The target was the molybdopterin synthase sulfur carrier subunit from Bacillales.

Target sequence: MIRVLYFAGLRDLTGKPEEIIDRREWTVQGFMDWAKATYPEFGDKTVFVAINEEYARPDDVIQAGDTVAMIPPVSGG

Starting nanobody, numbered sequentially along the chain: QLQLVESGGGLVQAGGSMRLSCAASRNLLPFSVGWHRQAPGKQRELVAKIIGDSTDYADSVKGRFTISRDNTKNTVYLQMNSLKVEDTAVYYCAADDSYFGKSYWGQGTQVTVSS

The predicted pose of the binder on its target:
Amino acid sequence: MIRVLYFAGLRDLTGKPEEIIDRREWTVQGFMDWAKATYPEFGDKTVFVAINEEYARPDDVIQAGDTVAMIPPVSGG
Amino acid sequence: QLQLVESGGGLVQAGGSMRLSCAASRNLLPFSVGWHRQAPGKQRELVAKIIGDSTDYADSVKGRFTISRDNTKNTVYLQMNSLKVEDTAVYYCAADDSYFGKSYWGQGTQVTVSS
């Protein structure tokens, strides 16, 4: 089980603050591809992924029990 | 872990210019990034801040200092013009992550302005 948290405007985009996904293992890139397919409003928006509060690279691997956060760029002003 | 390394400091004549660089180990777009300075015997003060496309400056440096960012190099700059002796300080780069409540600081770079 992987817990996904959506931050800031991404909550409105997905319609939920979090969800549980039944997967044991997932690359960050694979997760990002799934998210864009599941929520087309992500489109070409820049989004960052953190695993257990550490920002991750596309080839990092999400493990069962991890909390994955999707984070937009910080907006000014 | 986000690492920040300042560079570009040194000795400069009053009225001169200097550019500081803050190189980051990761993309800075999720962070609020700022330059702070601490003169001897004084409290550390915020000099300039960049959040997204918005910038803000301390009154003492407005019109003389410019903060900017190059996201392709994970680098934030502080352009300092019309330098005064009172600008002498150690300058620190800092990045704040309000989503996880974490702050990251560089080791600082010395700027010395001589008359």
């Amino acid at each position: 089980m992987i817990r996904v948290l959506y931050f800031a405007g991404l909550r409105d985009l997905t319609g939920k603050p979090e969800e549980i996904i039944d997967r044991r293992e997932w690359t960050v890139q694979g997760f990002m591809d799934w998210a864009k397919a599941t929520y087309p409003e992500f489109g070409d928006k820049t989004v960052f992924v953190a695993i257990n509060e550490e920002y991750a690279r596309p080839d990092d691997v999400i493990q069962a029990g991890d909390t994955v956060a999707m984070i937009p760029p910080v907006s000014g002003g | 872990q986000l690492q920040l390394v300042e560079s570009g400091g040194g000795l400069v004549q009053a009225g001169g210019s200097m550019r500081l660089s803050c190189a980051a180990s990761r993309n800075l777009l999720p962070f609020s990034v700022g330059w702070h300075r601490q003169a001897p015997g004084k409290q550390r003060e915020l000099v300039a801040k960049i959040i997204g496309d918005s910038t803000d400056y301390a009154d003492s440096v407005k019109g003389r200092f410019t903060i900017s960012r190059d996201n392709t190099k994970n680098t934030v700059y502080l352009q300092m013009n019309s330098l005064k002796v009172e600008d002498t300080a150690v300058y620190y780069c800092a990045a704040d992550d309000s989503y996880f409540g974490k702050s990251y600081w560089g080791q600082g770079t010395q700027v010395t302005v001589s008359s």

All structures and binding changes described here were predicted by computation, not measured.

## Variant 1

R26K shortened a CDR1 arginine that lay against target Tyr55 and hydrogen-bonded to its backbone, close to the like-charged target Arg57. Predicted binding was reduced relative to the starting design, which remained the reference. The variant could not be placed reliably; in this setting, lysine may have reproduced the backbone bond poorly.

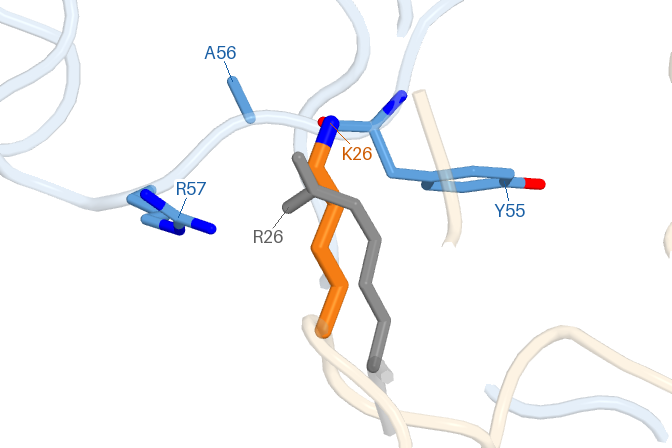
R26K beside target Tyr55, Ala56 and Arg57, with the old side chain gray, the new one orange and target residues blue. These views use one predicted model apiece and draw its polar contacts as dashes; the discussion ignores those that don't recur across predictions.

## Variant 2

L29G removed a CDR1 side chain resting on target Phe48, at a position whose backbone bonded to that of target Val74. Predicted binding was essentially unchanged, and the reference was kept. The backbone bond survived, suggesting that the leucine side chain contributed little.

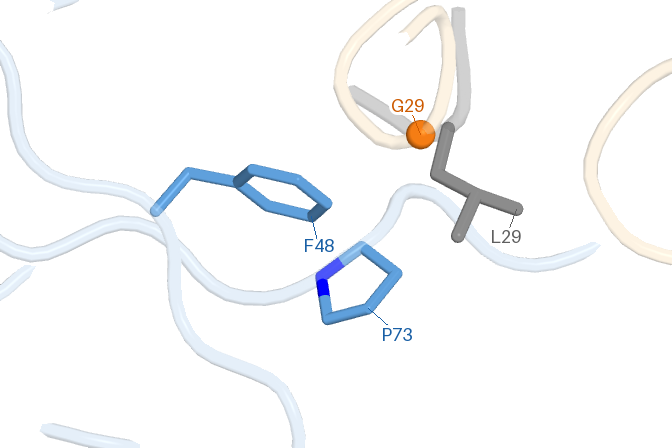
L29G near target Phe48 and Pro73.

## Variant 3

F100M replaced a CDR3 ring seated among target Ala50, Glu53, Tyr55, Ala69 and Ile71. The variant came out behind in the prediction. No dependable binding geometry emerged, but flexible methionine probably filled this largely nonpolar site less well than a flat ring.

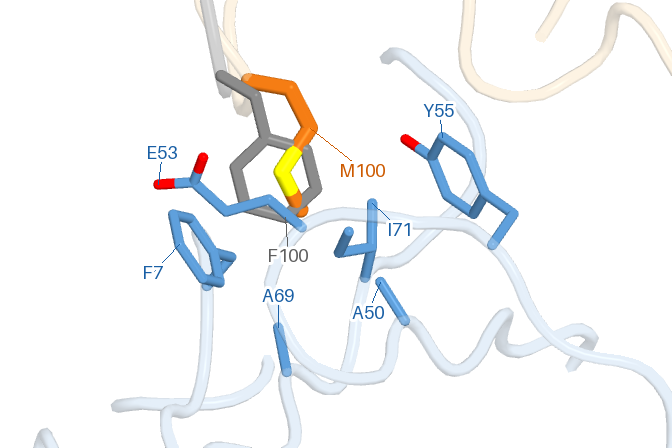
F100M among target Phe7, Ala50, Glu53, Tyr55, Ala69 and Ile71.

## Variant 4

N27V+L29G+K102R changed two residues lying on target Phe48 and a lysine bonded to the backbone of target Glu53. The modelled interaction became far stronger, making this the new reference.

Binder Val27 settled against target Tyr55 and Arg57, while Gly29 only grazed target Phe48 and Arg102 kept the backbone bond. Binder Arg26 lost its hold on target Tyr55 but also escaped the nearby positive charge. Since L29G alone had been neutral, the gain plausibly involved the other mutations, although their shares could not be separated.

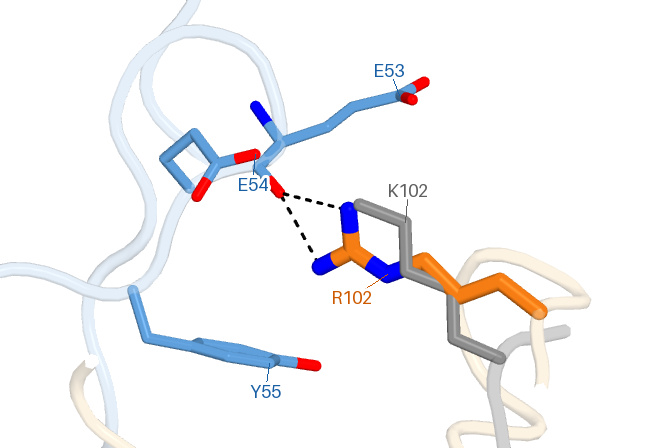
K102R beside target Glu53, Glu54 and Tyr55.

## Variant 5

R26S+G29P+F31H altered CDR1, where Arg26 brushed target Glu54, Gly29 brushed target Phe48 and Phe31 leaned on target Tyr55. The combination was predicted to be severely damaging and gave no reliable complex. Proline may have distorted the loop, or the more polar histidine may have suited the target's tyrosine poorly.

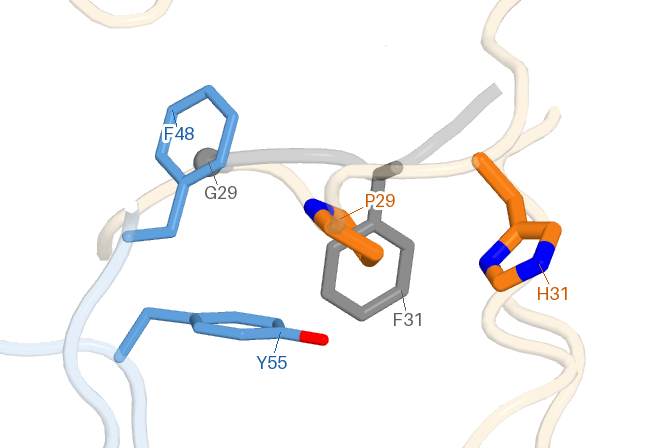
F31H and G29P laid onto the reference pose, near target Phe48 and Tyr55.

## Variant 6

P30A+I51F+D97F+F100L reached all three binding loops. Pro30 had contacted target Phe48, Tyr55 and Ile71, Ile51 had met target Val74, Asp97 had hydrogen-bonded to target Tyr55, and Phe100 had filled the site around target Ala50. Predicted binding fell sharply. With no trustworthy structure, the cause was uncertain, though disturbing several partners of target Tyr55 at once was a likely contributor.

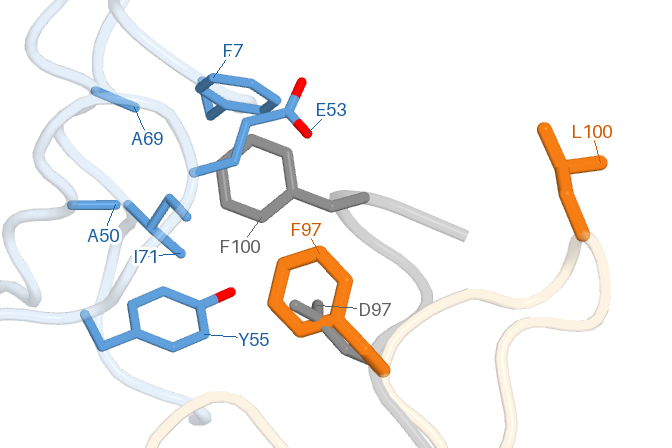
F100L and D97F laid onto the reference pose, with target residues including Ala50, Tyr55 and Ile71.

## Variant 7

F31T+D97Y+F100M+R102A replaced three neighbors of target Tyr55 and the arginine bonded to the backbone of target Glu53. This variant finished far behind in the prediction, and its placement was unresolved. Aromatic packing and hydrogen bonding probably suffered together.

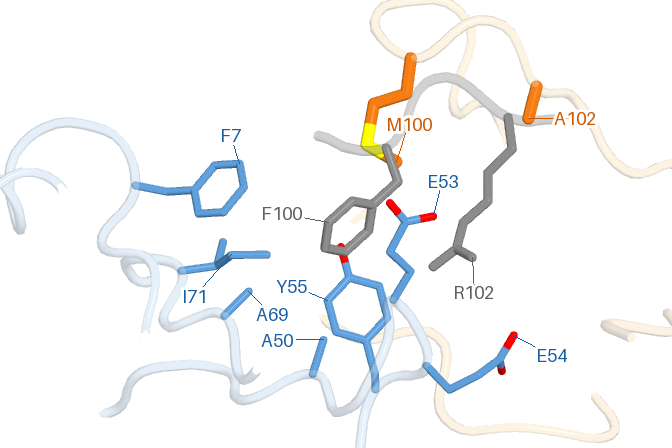
F100M and R102A laid onto the reference pose, with target residues including Glu53, Glu54 and Tyr55.

## Variant 8

I51Y enlarged the CDR2 residue touching target Val74. Predicted binding improved, and the mutation was carried into the reference. Tyr51 of the binder met the same valine, so the contacts did not readily explain the gain.

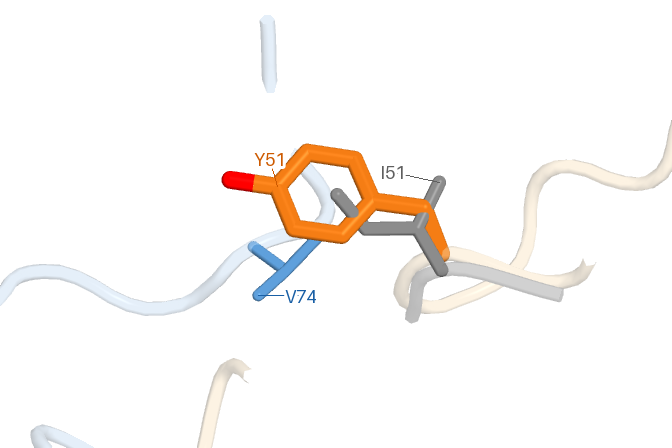
I51Y beside target Val74.

## Variant 9

R26K+S98K+F100Y changed an arginine now salt-bridged to target Glu54, a serine without a lasting partner, and the ring contacting target Phe7, Ala50, Glu53, Tyr55 and Ile71. The set was predicted to be tolerated, without displacing the reference. In the binder, Lys26 kept the salt bridge, Lys98 stayed free and Tyr100 retained its partners except target Ile71. Either positive side chain apparently could pair with the glutamate.

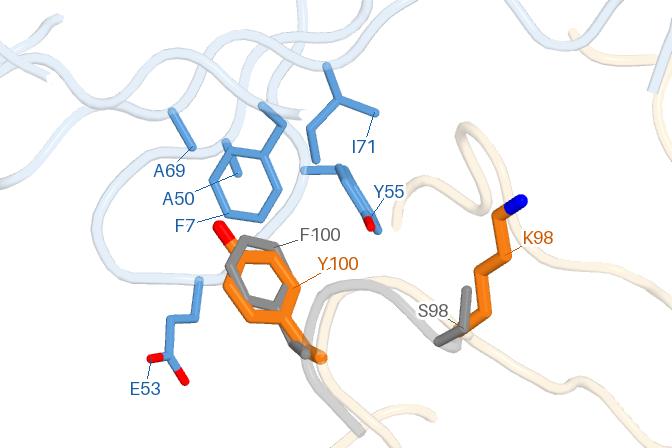
F100Y and S98K, with target residues including Phe7, Ala50 and Tyr55.

## Variant 10

F100Y alone added a hydroxyl to the ring lodged between target Phe7, Ala50, Glu53, Tyr55 and Ile71. The modelled interaction weakened. All those contacts persisted, and binder Val27 even gained target Ala56, leaving no obvious explanation. Any cost of burying the hydroxyl seemed to depend on context, given the neutral result of variant 9.

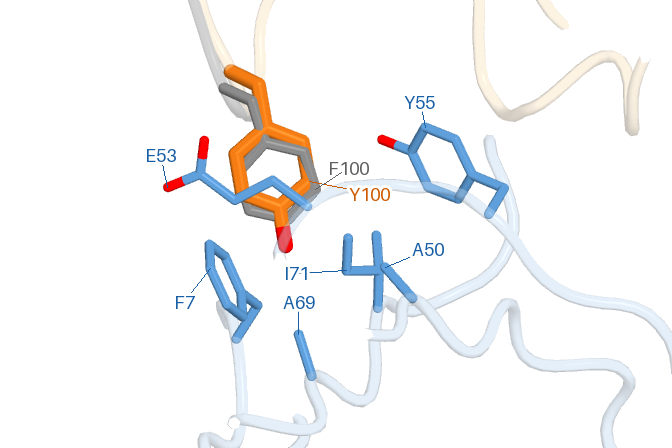
F100Y among target Phe7, Ala50, Glu53, Tyr55, Ala69 and Ile71.

## Variant 11

R102L exchanged the hydrogen-bond donor to the backbone of target Glu53 for a hydrocarbon side chain. Predicted binding was greatly reduced. Leucine merely skimmed target Glu53 and Tyr55, and the loss likely reflected both the missing bond and the removal of positive charge beside an acidic loop.

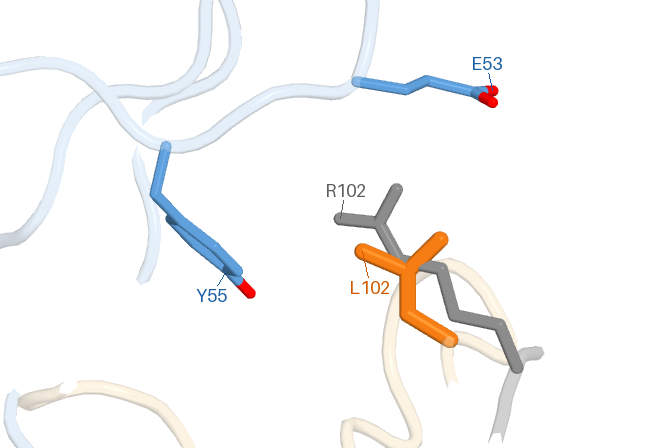
R102L near target Glu53 and Tyr55.

## Variant 12

S98K placed a charge at a CDR3 position with no persistent target contact. The variant came out level in the prediction and was not adopted. Lysine found no partner either, suggesting that added positive charge offered little without a suitable neighbor.

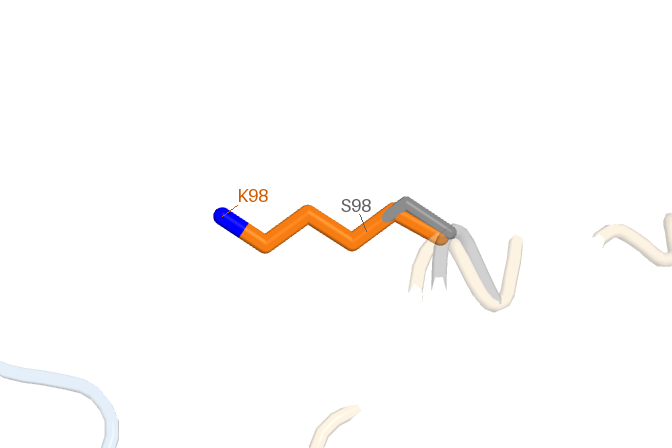
S98K, with no target residue close enough to be drawn.

## Variant 13

R26K+Y51V+F100Y+G101K altered the partners of target Glu54 and Val74, the ring beside target Ala50, and a glycine with no regular contact. Together they were predicted to be advantageous, and the variant became the reference.

The first three positions kept their partners, and binder Lys101 remained unengaged. Elsewhere, binder Tyr99 gained a hydrogen bond to the backbone of target Pro72. A subtle adjustment of CDR3 may therefore have helped, but no single mutation could be credited, and F100Y alone had been unfavorable.

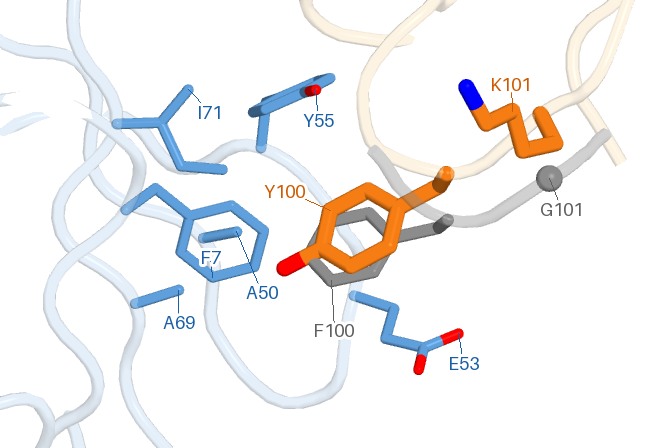
F100Y and G101K, with target residues including Ala50, Glu53 and Tyr55.

## Variant 14

G29E+D97I+Y100L replaced a glycine lightly touching target Phe48 and Tyr55, the aspartate bonded to that tyrosine, and the ring beside it. The modelled interaction became much weaker, with no credible arrangement of the two proteins. Isoleucine's inability to form the side-chain hydrogen bond and leucine's smaller surface were both plausible causes.

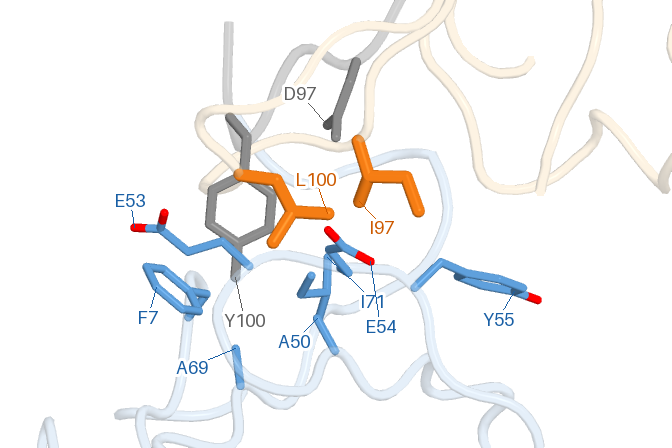
Y100L and D97I, with target residues including Ala50, Tyr55 and Ile71.

## Variant 15

V27Y+F31I+D97N+R102Q changed three residues contacting target Tyr55, along with an arginine that by now held both the backbone of target Glu53 and the charge of target Glu54. Predicted binding dropped steeply.

Binder Tyr27 added a contact with target Ala56, Lys26 pressed against target Glu54, and Ile31 still met target Tyr55. However, binder Asn97 and Gln102 lost their hydrogen bonds, Tyr99 lost its bond to target Pro72, and Tyr100 came away from target Tyr55. Extra packing in CDR1 apparently could not compensate for a loosened CDR3.

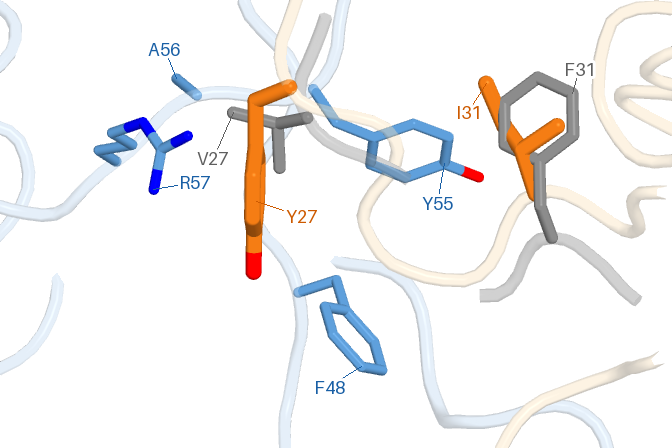
V27Y and F31I near target Phe48, Tyr55, Ala56 and Arg57.

## Variant 16

L28F+S98F+R102M altered residues in glancing contact with target Tyr55 and Val74, respectively, and the arginine engaging target Glu53 and Glu54. The prediction put this variant far behind. Binder Phe28 only brushed target Phe48, Phe98 and Lys26 gained packing against target Val74 and Glu54, and Met102 made no lasting contact. As with R102L, losing the arginine's polar interactions was a likely cause.

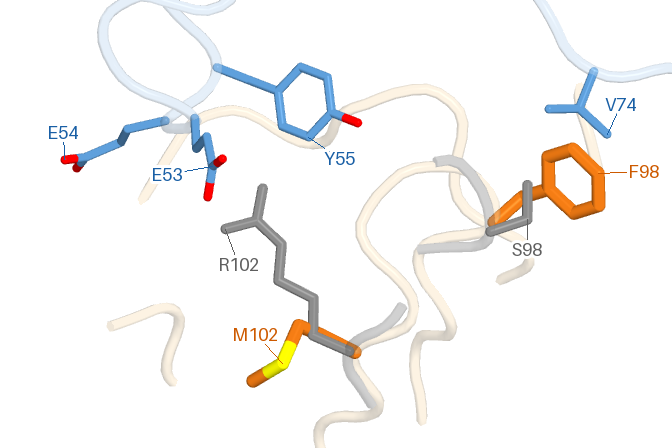
R102M and S98F, with target Glu53, Glu54, Tyr55 and Val74.

## Variant 17

K26R+G29I+F31V+V51D changed the lysine paired with target Glu54, the glycine near target Phe48, and the residues resting on target Tyr55 and Val74. The mutations were predicted to be highly damaging, and no convincing complex resulted. Possible reasons included a charge facing nonpolar valine and a branched side chain constraining CDR1.

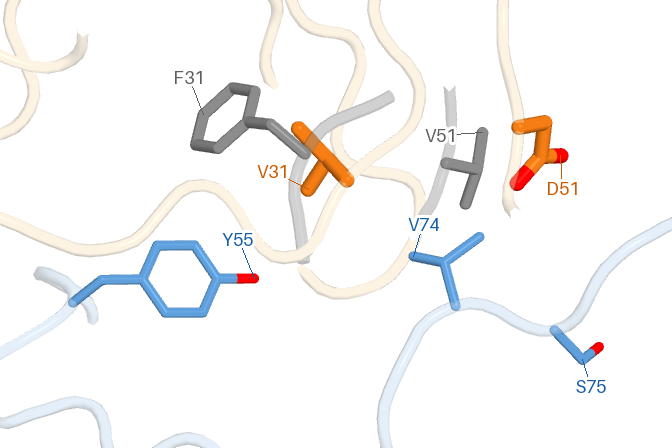
V51D and F31V, with target Tyr55, Val74 and Ser75.

## Variant 18

P30G removed the CDR1 proline ring lying against target Phe48 and Tyr55. The modelled interaction weakened greatly. Glycine scarcely reached target Phe48, and the nanobody shifted: its Val51 left target Val74, Tyr99 lost the bond to target Pro72, and Tyr100 left target Phe7. Proline thus seemed to supply both local packing and the rigidity that positioned the other loops on the target.

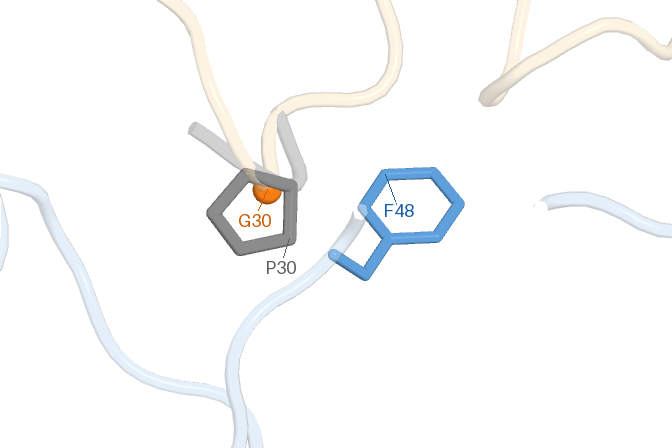
P30G near target Phe48, with the old binder laid onto the new pose.

## Variant 19

K26R+V27N+G29I+P30L reworked the CDR1 stretch that paired with target Glu54 and covered target Phe48, Tyr55 and Arg57. Predicted binding was far lower, and the binding geometry remained uncertain. Loss of the proline may have contributed, as in P30G, but the other mutations could not be excluded.

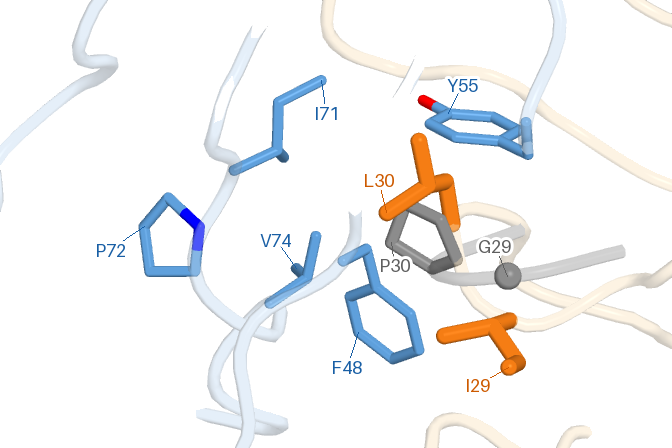
P30L and G29I laid onto the reference pose, with target residues including Phe48, Tyr55 and Val74.

## The final design

Variant 13 was the best design overall, far ahead of the start in predicted binding and with a confidently modelled interface. It carried R26K+N27V+L29G+I51V+F100Y+G101K+K102R.

Final sequence: QLQLVESGGGLVQAGGSMRLSCAASKVLGPFSVGWHRQAPGKQRELVAKIVGDSTDYADSVKGRFTISRDNTKNTVYLQMNSLKVEDTAVYYCAADDSYYKRSYWGQGTQVTVSS

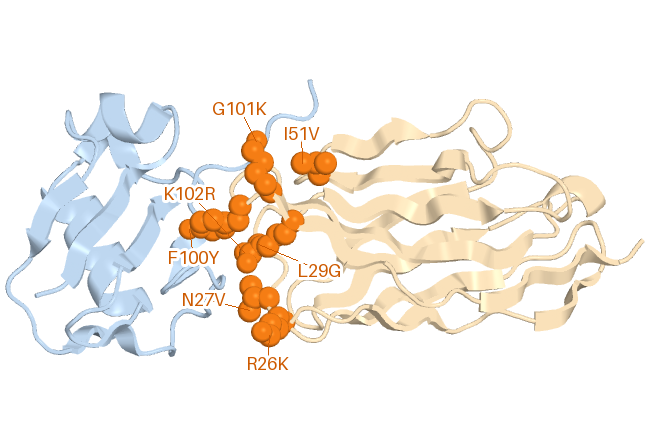
The final complex, with the target pale blue, the binder pale orange and side chains that differ from the start as orange spheres.

## What the target wanted

The predictions favored a binder that surrounded target Tyr55 with nonpolar Val27, Pro30 and Phe31, a hydrogen-bonding Asp97, and an aromatic ring at position 100. Phenylalanine did better there in a direct comparison, although tyrosine served in the final combination. Support for binder positions 27, 31 and 97 came only from contacts and combined mutations.

At the target's acidic Glu53 and Glu54, the preferred partners were binder Arg102 and a positive residue at position 26. Binder Tyr99 covered target Phe7, Ile71 and Pro72, while tyrosine or valine at binder position 51 met target Val74. Glycine at binder position 29 and lysine at 98 were tolerated.

The predictions argued against removing the binder's Pro30, putting an aliphatic side chain at 100, or neutralizing 102. Every combination that replaced its Phe31 or Asp97 also fared poorly, and added hydrophobic contact elsewhere did not rescue variants that lost the polar anchors.